The nanobody covered a patch of a cupin type-2 domain-containing protein from an Acidobacteriota bacterium where several strands lay beside a short stretch of helix. The strands offered mostly nonpolar side chains and a glutamate, the helix presented a glutamate and a lysine, and loops added an arginine and threonines.

Target sequence: MSAARLERWDPKDGPPTEKRMMGLMEAEGYEVAVYAYREGTAFPPHEHSQAKCDGVLEGVLRITVGSESWDLGAGDRLYLPAGARHSAQVVGAKTVVSLDGTRW

Starting nanobody: QVQLVESGGALVQPGGSLRLSCAASGFTVGDYPSRWYRQAPGKEREWVAGMLIDPSNTSYEDSVKGRFTISRDDARNTVYLQMNSLKPEDTAVYYCNVILGPEYWGQGTQVTVSS

Co-folded model of the target and the binder:
Amino acid sequence: MSAARLERWDPKDGPPTEKRMMGLMEAEGYEVAVYAYREGTAFPPHEHSQAKCDGVLEGVLRITVGSESWDLGAGDRLYLPAGARHSAQVVGAKTVVSLDGTRW
Amino acid sequence: QVQLVESGGALVQPGGSLRLSCAASGFTVGDYPSRWYRQAPGKEREWVAGMLIDPSNTSYEDSVKGRFTISRDDARNTVYLQMNSLKPEDTAVYYCNVILGPEYWGQGTQVTVSS
Repeated sequence: MSAARLERWDPKDGPPTEKRMMGLMEAEGYEVAVYAYREGTAFPPHEHSQAKCDGVLEGVLRITVGSESWDLGAGDRLYLPAGARHSAQVVGAKTVVSLDGTRW
Repeated sequence: QVQLVESGGALVQPGGSLRLSCAASGFTVGDYPSRWYRQAPGKEREWVAGMLIDPSNTSYEDSVKGRFTISRDDARNTVYLQMNSLKPEDTAVYYCNVILGPEYWGQGTQVTVSS
């Protein structure tokens, strides 16, 4: 059963920069890595044994869990519990800059 | 073959300015996020500035905010760090960093701020 949770960026915190988003995710206990995904990048359905947080700094990344999908733009984070099966794809022509958070 | 070459480091007096360059080859630098790091003697390497693919989306370490500006010239495939109001504590080797998937680093350029 997916319990994916979407959080949007609060504009009162200023623009969602790499520094601010990384700091937020790290404060929540995630080890964070940064990736760039070009137009046409897609990830087939998969799962992780760890809880994950998929954040987006730039571009639009669509994440699908079961029959639900979310389009993540700048500042958005999708929290995935351990074992949640999901897929992802870049939406449109813009490269996605992603923050990949893992909670151990 | 991916390569980053930093240049522009020099000895300058406090209050001076320098512009560092990071010339990229083997890929288009404007398609990926870029960063500058620095390492002072006896200290760990620290993040200084970052720029996303949209060059207006920038962020800075607090101690350099308002003094340093990261930018990019896509025609020259080069990332810049404009450093103004330099202080002795800015003395370090400055490194360019780009994320293509894997991270790539240059060899660094020395900045020395001294009377």

Residues are numbered sequentially along each chain, without an antibody numbering scheme. All structures and all gains or losses in binding were computed, and none was checked by experiment. Each design was built on, and compared with, the best one so far, called the template.

## Design 1: S59F

The replacement S59F put an aromatic ring in CDR2, where the serine had only grazed target T17, E18 and K19. Predicted binding was far weaker, and the starting nanobody remained the template. No reliable bound arrangement emerged, so there were no new contacts to read. The ring may have needed more room than was available beside the target's helix.

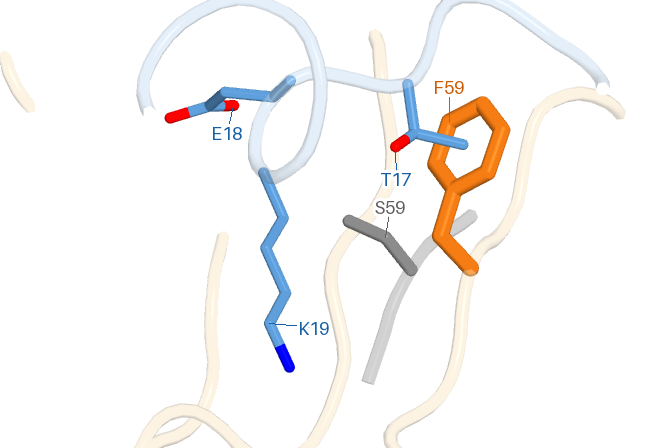
S59F beside target T17, E18 and K19, with the old side chain in gray, the new one in orange and target residues in blue. Here and below, any dashes link polar atoms that lie close in one sampled model; the discussion ignores those that don't recur across predictions.

## Design 2: D54E

D54 in CDR2 hydrogen-bonded through its backbone to target E58, while its carboxylate sat near that residue's like charge. D54E lengthened the side chain by one carbon. Predicted affinity was essentially unchanged, and the template kept its aspartate. The glutamate preserved the backbone bond without the close approach of charges, which suggested that this repulsion had cost little.

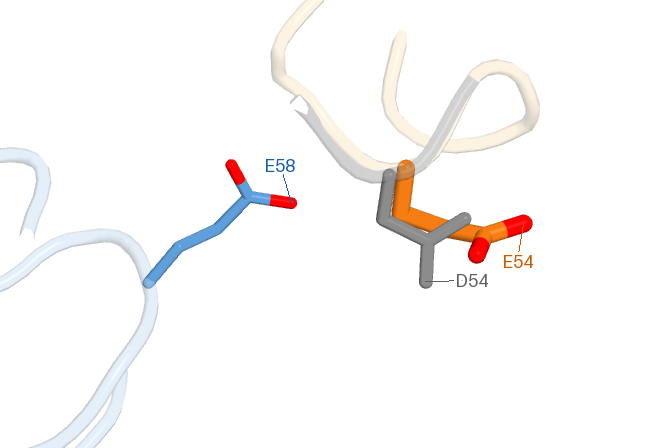
The D54E replacement next to target E58.

## Design 3: Y32W

Y32W enlarged a CDR1 aromatic residue that rested against target A36 and R38. Predicted affinity increased, and this design became the template. The tryptophan lay against the same partners. Its broader ring system probably covered the alanine methyl and the long arginine side chain more fully, improving an existing contact.

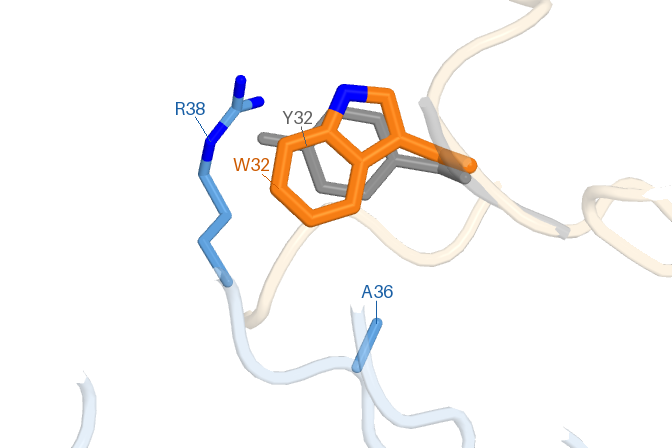
The Y32W replacement with target A36 and R38.

## Design 4: L52Y, I53N and S59H

L52Y, I53N and S59H were all in CDR2. L52 had leaned on target L57 and E58, while I53 made a backbone hydrogen bond to E58 and nestled against target T95 and V97. In this template, S59 touched target T17 and hydrogen-bonded to the K19 backbone.

Predicted affinity decreased sharply, and the replacements were dropped. The nanobody could not be placed with confidence. A polar asparagine against valine, or crowding by either new ring, could have been responsible, but their effects were not separable.

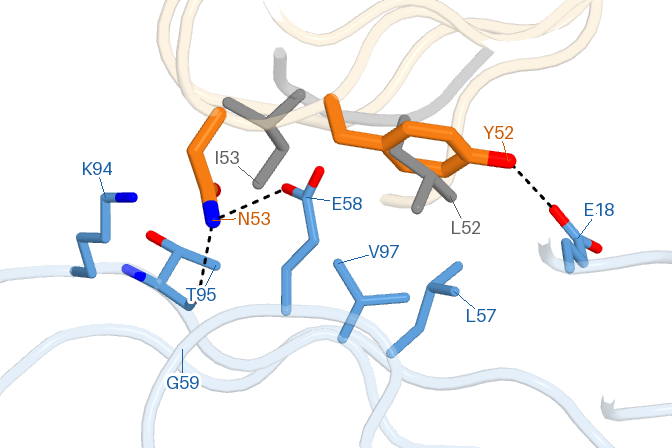
L52Y and I53N among target residues including L57, E58, T95 and V97.

## Design 5: G50N, I53K and S59A

This design combined G50N, I53K and S59A in CDR2. G50 had brushed target E18, I53 had engaged target E58, T95 and V97, and S59 had met target T17 and the K19 backbone.

The result was much weaker predicted binding, with no trustworthy pose, so the template stood. Lysine brought a charge to a largely nonpolar contact, alanine lacked the serine hydroxyl, and asparagine added bulk where there had been no side chain. Any of these might have hurt.

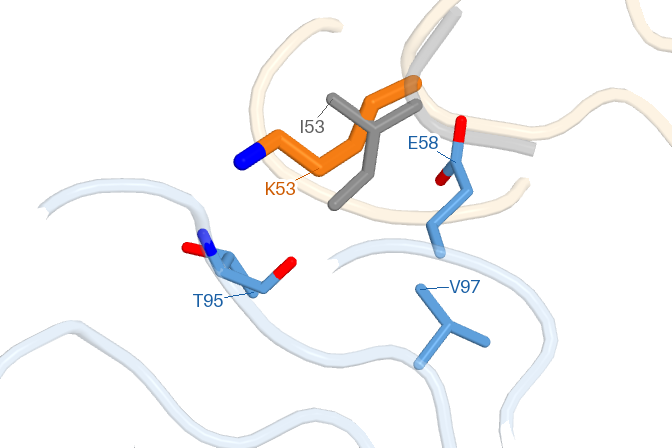
I53K near target E58, T95 and V97, with the variant overlaid on the template's pose.

## Design 6: P33I

P33I exchanged a CDR1 proline that sat against target V97 for a branched aliphatic residue. Predicted binding was weaker, and the proline stayed.

The isoleucine still reached V97, but contacts shifted around it. Binder L52 gained target E18 and V97, and binder L100 gained target R38. Meanwhile binder W32 lost target A36 and R38, and binder I99 lost target Y35. Proline restricts the backbone, so it probably helped hold the neighbouring tryptophan in place.

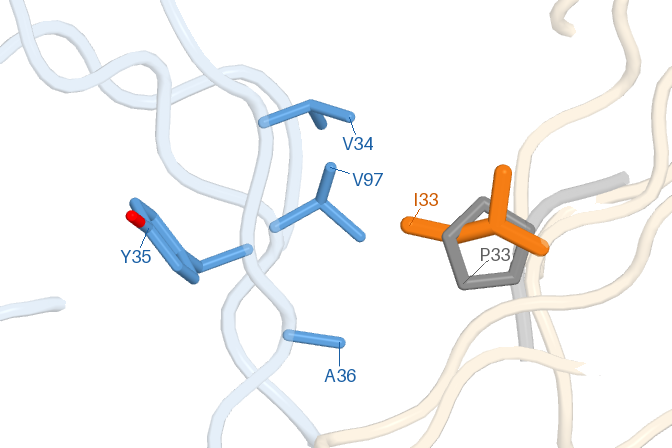
The P33I replacement with target V34, Y35, A36 and V97.

## Design 7: D31W, N57Q and S59N

D31W in CDR1 accompanied N57Q and S59N in CDR2. In the template, D31 made only glancing contact with target R38, as did binder N57 with target T17 and L57. S59 lay against T17 and bonded to the backbone of target K19.

A large decrease in predicted affinity left the template as it was. The complex was too uncertain to interpret. Every replacement added bulk, and one removed a negative charge near an arginine, but none could be singled out.

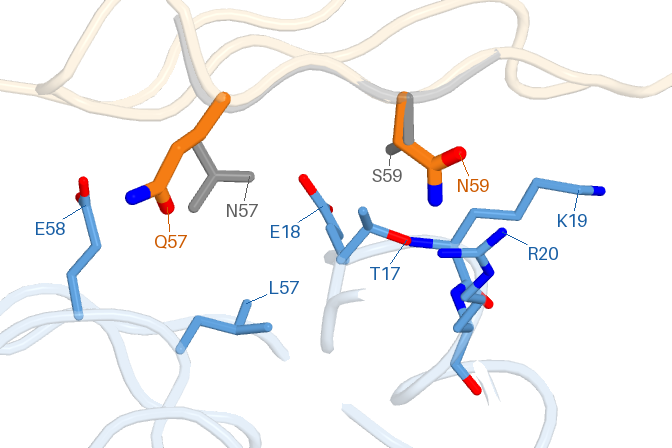
S59N and N57Q overlaid on the template's pose, near target T17, K19, L57 and E58.

## Design 8: G101D

G101D added a carboxylate in CDR3, where the glycine had just skimmed target A36. Predicted binding was stronger, and D101 joined W32 in the template. The aspartate made no persistent contact with the target, so the contacts did not explain the gain. Replacing a flexible glycine might have steadied the loop.

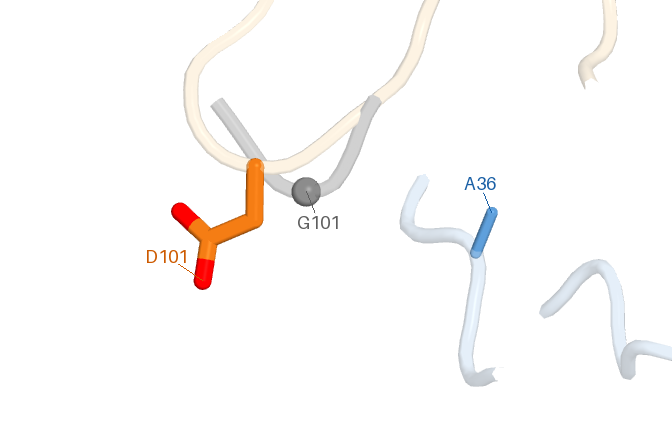
The G101D replacement near target A36.

## Design 9: E103N

E103N removed a negative charge from a CDR3 position that had no lasting contact with the target. Predicted affinity stayed about level, and the replacement was not adopted. The asparagine also stayed clear of the target, consistent with a position that contributed little directly.

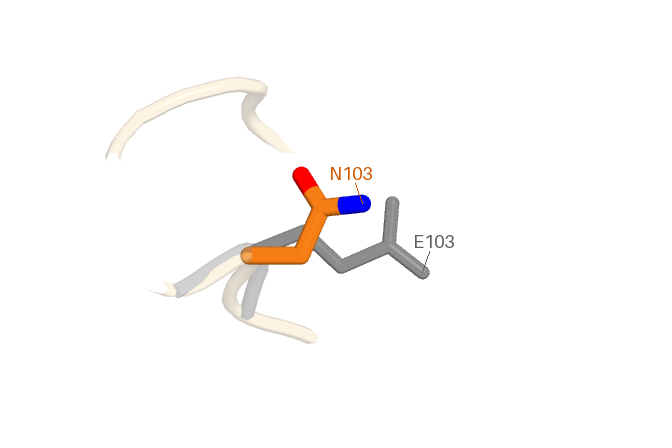
The E103N replacement, with no target residue near enough to be drawn.

## Design 10: P33M, L52R and D54S

P33M, L52R and D54S spanned CDR1 and CDR2. P33 had rested on target A36 and V97, and L52 on target L57 and E58. D54 had made its backbone bond to E58, with the two carboxylates close together.

Predicted binding became far weaker, and nothing was carried forward. No dependable pose showed whether the arginine could pair with E58. Losing the proline's constraint or the leucine's nonpolar fit was a plausible cause, though the serine could also have contributed.

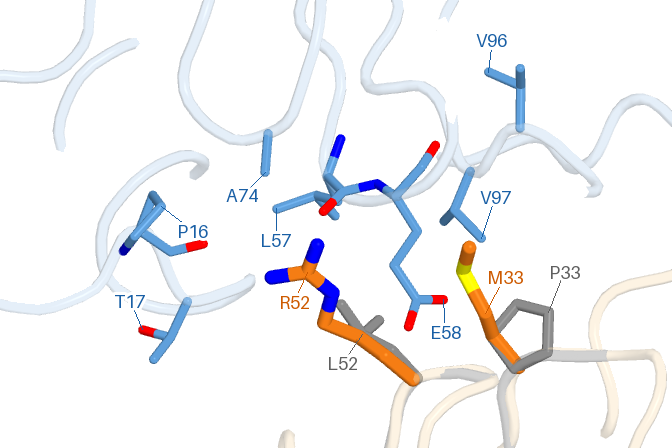
L52R and P33M overlaid on the template's pose, with target residues including L57, E58 and V97.

## Design 11: R35K

Binder R35 in CDR1 formed a salt bridge with target E18, and R35K exchanged it for another positive residue. Predicted affinity decreased greatly, so the arginine was retained. The variant had no well-defined position on the target. Charge alone was apparently insufficient: arginine reaches farther, and its flat guanidinium can offer a carboxylate paired hydrogen bonds in a geometry that lysine cannot match.

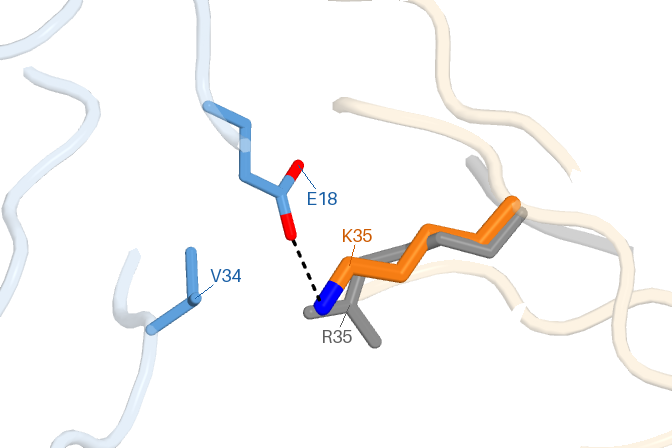
The R35K replacement with target E18 and V34.

## Design 12: L100I, P102G and E103N

L100I, P102G and E103N altered CDR3 residues that all lacked steady contact with the target. Together they increased predicted affinity, and all entered the template.

I100 lightly touched target A36, while G102 and N103 made no sustained contact. Elsewhere, binder D54 no longer held its charge close to target E58, although similar relief had brought no gain with D54E. These contacts explained little, and a change in loop shape was one possibility. E103N had been neutral alone, but the benefit could not be assigned to any one replacement.

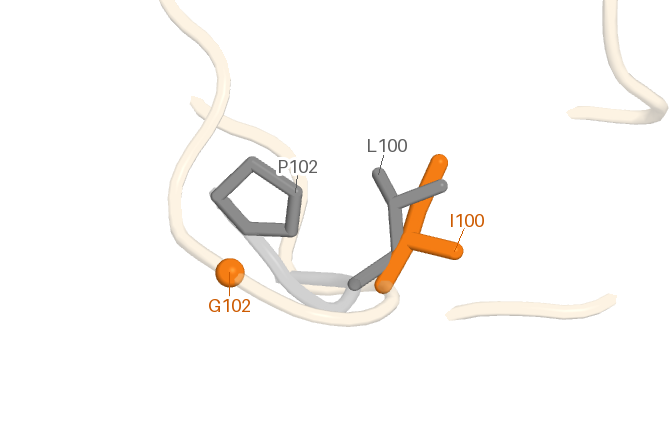
L100I and P102G, with no target residue close enough to appear.

## Design 13: I53L, D54I and S59R

This design carried I53L, D54I and S59R in CDR2. I53 and D54 had both made backbone hydrogen bonds to target E58, and I53 also fitted against target T95 and V97. S59 now lay against target K19 and bonded to its backbone.

Predicted binding was much weaker, and the template was kept. No convincing complex was obtained. A long, positive arginine beside the target's lysine was a reasonable suspect, though the other replacements clouded that reading.

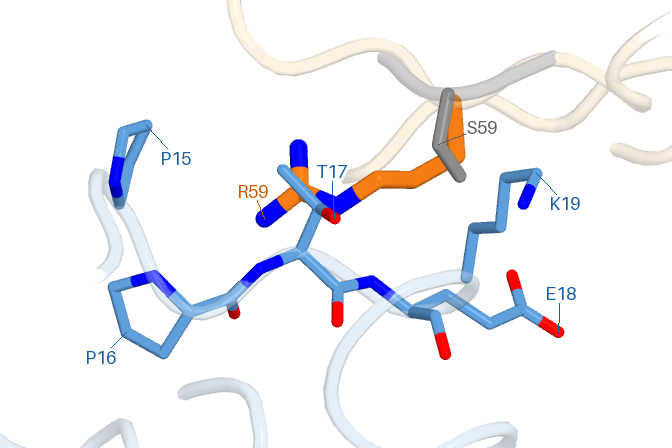
S59R overlaid on the template's pose, beside the target stretch from P15 to K19.

## Design 14: D31S, W32F and I53E

D31S and W32F in CDR1 were combined with I53E in CDR2. In this template, D31 formed a salt bridge with target R38, W32 covered target A36 and R38, and I53 met target E58, T95 and V97.

Predicted affinity decreased steeply, and the design was set aside. Its pose remained unresolved. Removing the salt bridge, shrinking the ring and placing a carboxylate near target E58 could each have played a part.

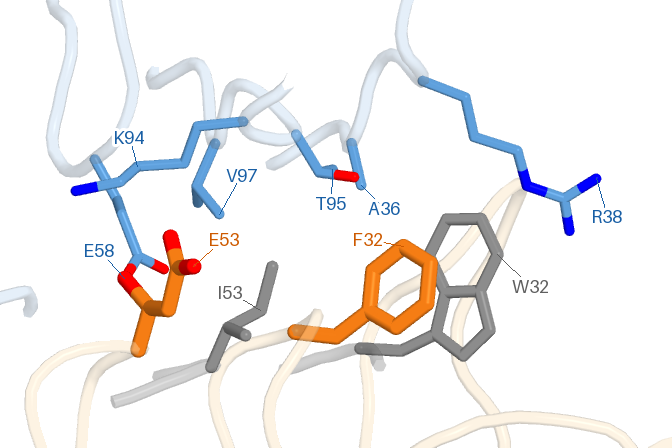
I53E and W32F with target residues including A36, R38, E58, T95 and V97.

## Design 15: W32E

W32E put an acidic side chain in place of the CDR1 ring that lay on target A36 and R38. Far weaker predicted binding followed, and W32 stayed.

The glutamate scarcely reached A36 and formed no salt bridge with R38. Binder S59 lost its hydrogen bond to target K19, binder D62 lost its salt bridge to that lysine, and binder I99 left target Y35. Binder N57 gained a hydrogen bond to target E58, but binder D54 again brought a like charge near that glutamate. The ring's packing seemed to help seat the whole interface.

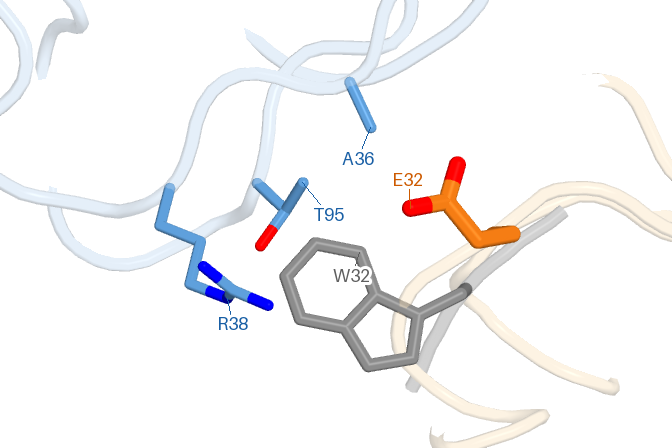
The W32E replacement with target A36, R38 and T95.

## Design 16: S59R

S59R, this time alone, replaced the CDR2 serine that touched target K19 and hydrogen-bonded to its backbone. Predicted affinity showed a large decrease, and the serine remained. No reliable pose emerged, but crowding, repulsion from the lysine and loss of the hydroxyl were all plausible. Every design that altered S59 fared much worse, suggesting a need for a small hydrogen-bonding residue, although only phenylalanine and arginine were tested alone.

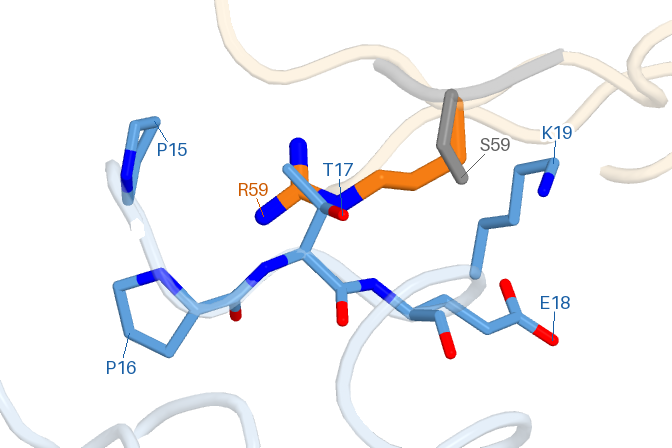
The single replacement S59R overlaid on the template's pose, near target T17, E18 and K19.

## The best design

The best design carried Y32W, L100I, G101D, P102G and E103N. Its predicted binding was far stronger than that of the starting nanobody, and its interface was modelled with confidence.

Final sequence: QVQLVESGGALVQPGGSLRLSCAASGFTVGDWPSRWYRQAPGKEREWVAGMLIDPSNTSYEDSVKGRFTISRDDARNTVYLQMNSLKPEDTAVYYCNVIIDGNYWGQGTQVTVSS

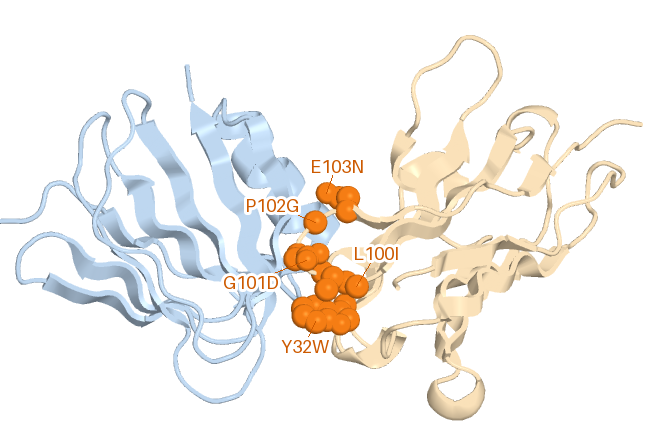
The whole final complex, with the target in pale blue, the binder in pale orange and side chains that differ from the start as orange spheres.

## What the predictions favored

Over the target's strands, the predictions favored a broad aromatic residue at binder position 32 to cover target A36 and R38, with tryptophan the best of those tried. Proline was preferred at position 33, against target V97. The binder's aliphatic L52, I53 and I99 covered target L57, T95 and V97, and V34 and Y35, respectively, while the backbone at binder positions 53 and 54 bonded to target E58. Preferences there were less certain, since L52 and I53 changed only in combinations and I99 was never varied.

At the helix, the predictions favored arginine at binder position 35 against target E18, and serine at position 59 against target K19. Binder W47 packed against that lysine, and binder D62 and D31 formed salt bridges with target K19 and R38, though none of these was tested alone.

The clearest things to avoid were an acid at binder position 32, isoleucine for the proline at 33, lysine at 35 and bulk at 59. Apart from the larger ring at 32, the room for stronger predicted binding lay in CDR3 positions 100 to 103, which hardly touched the target.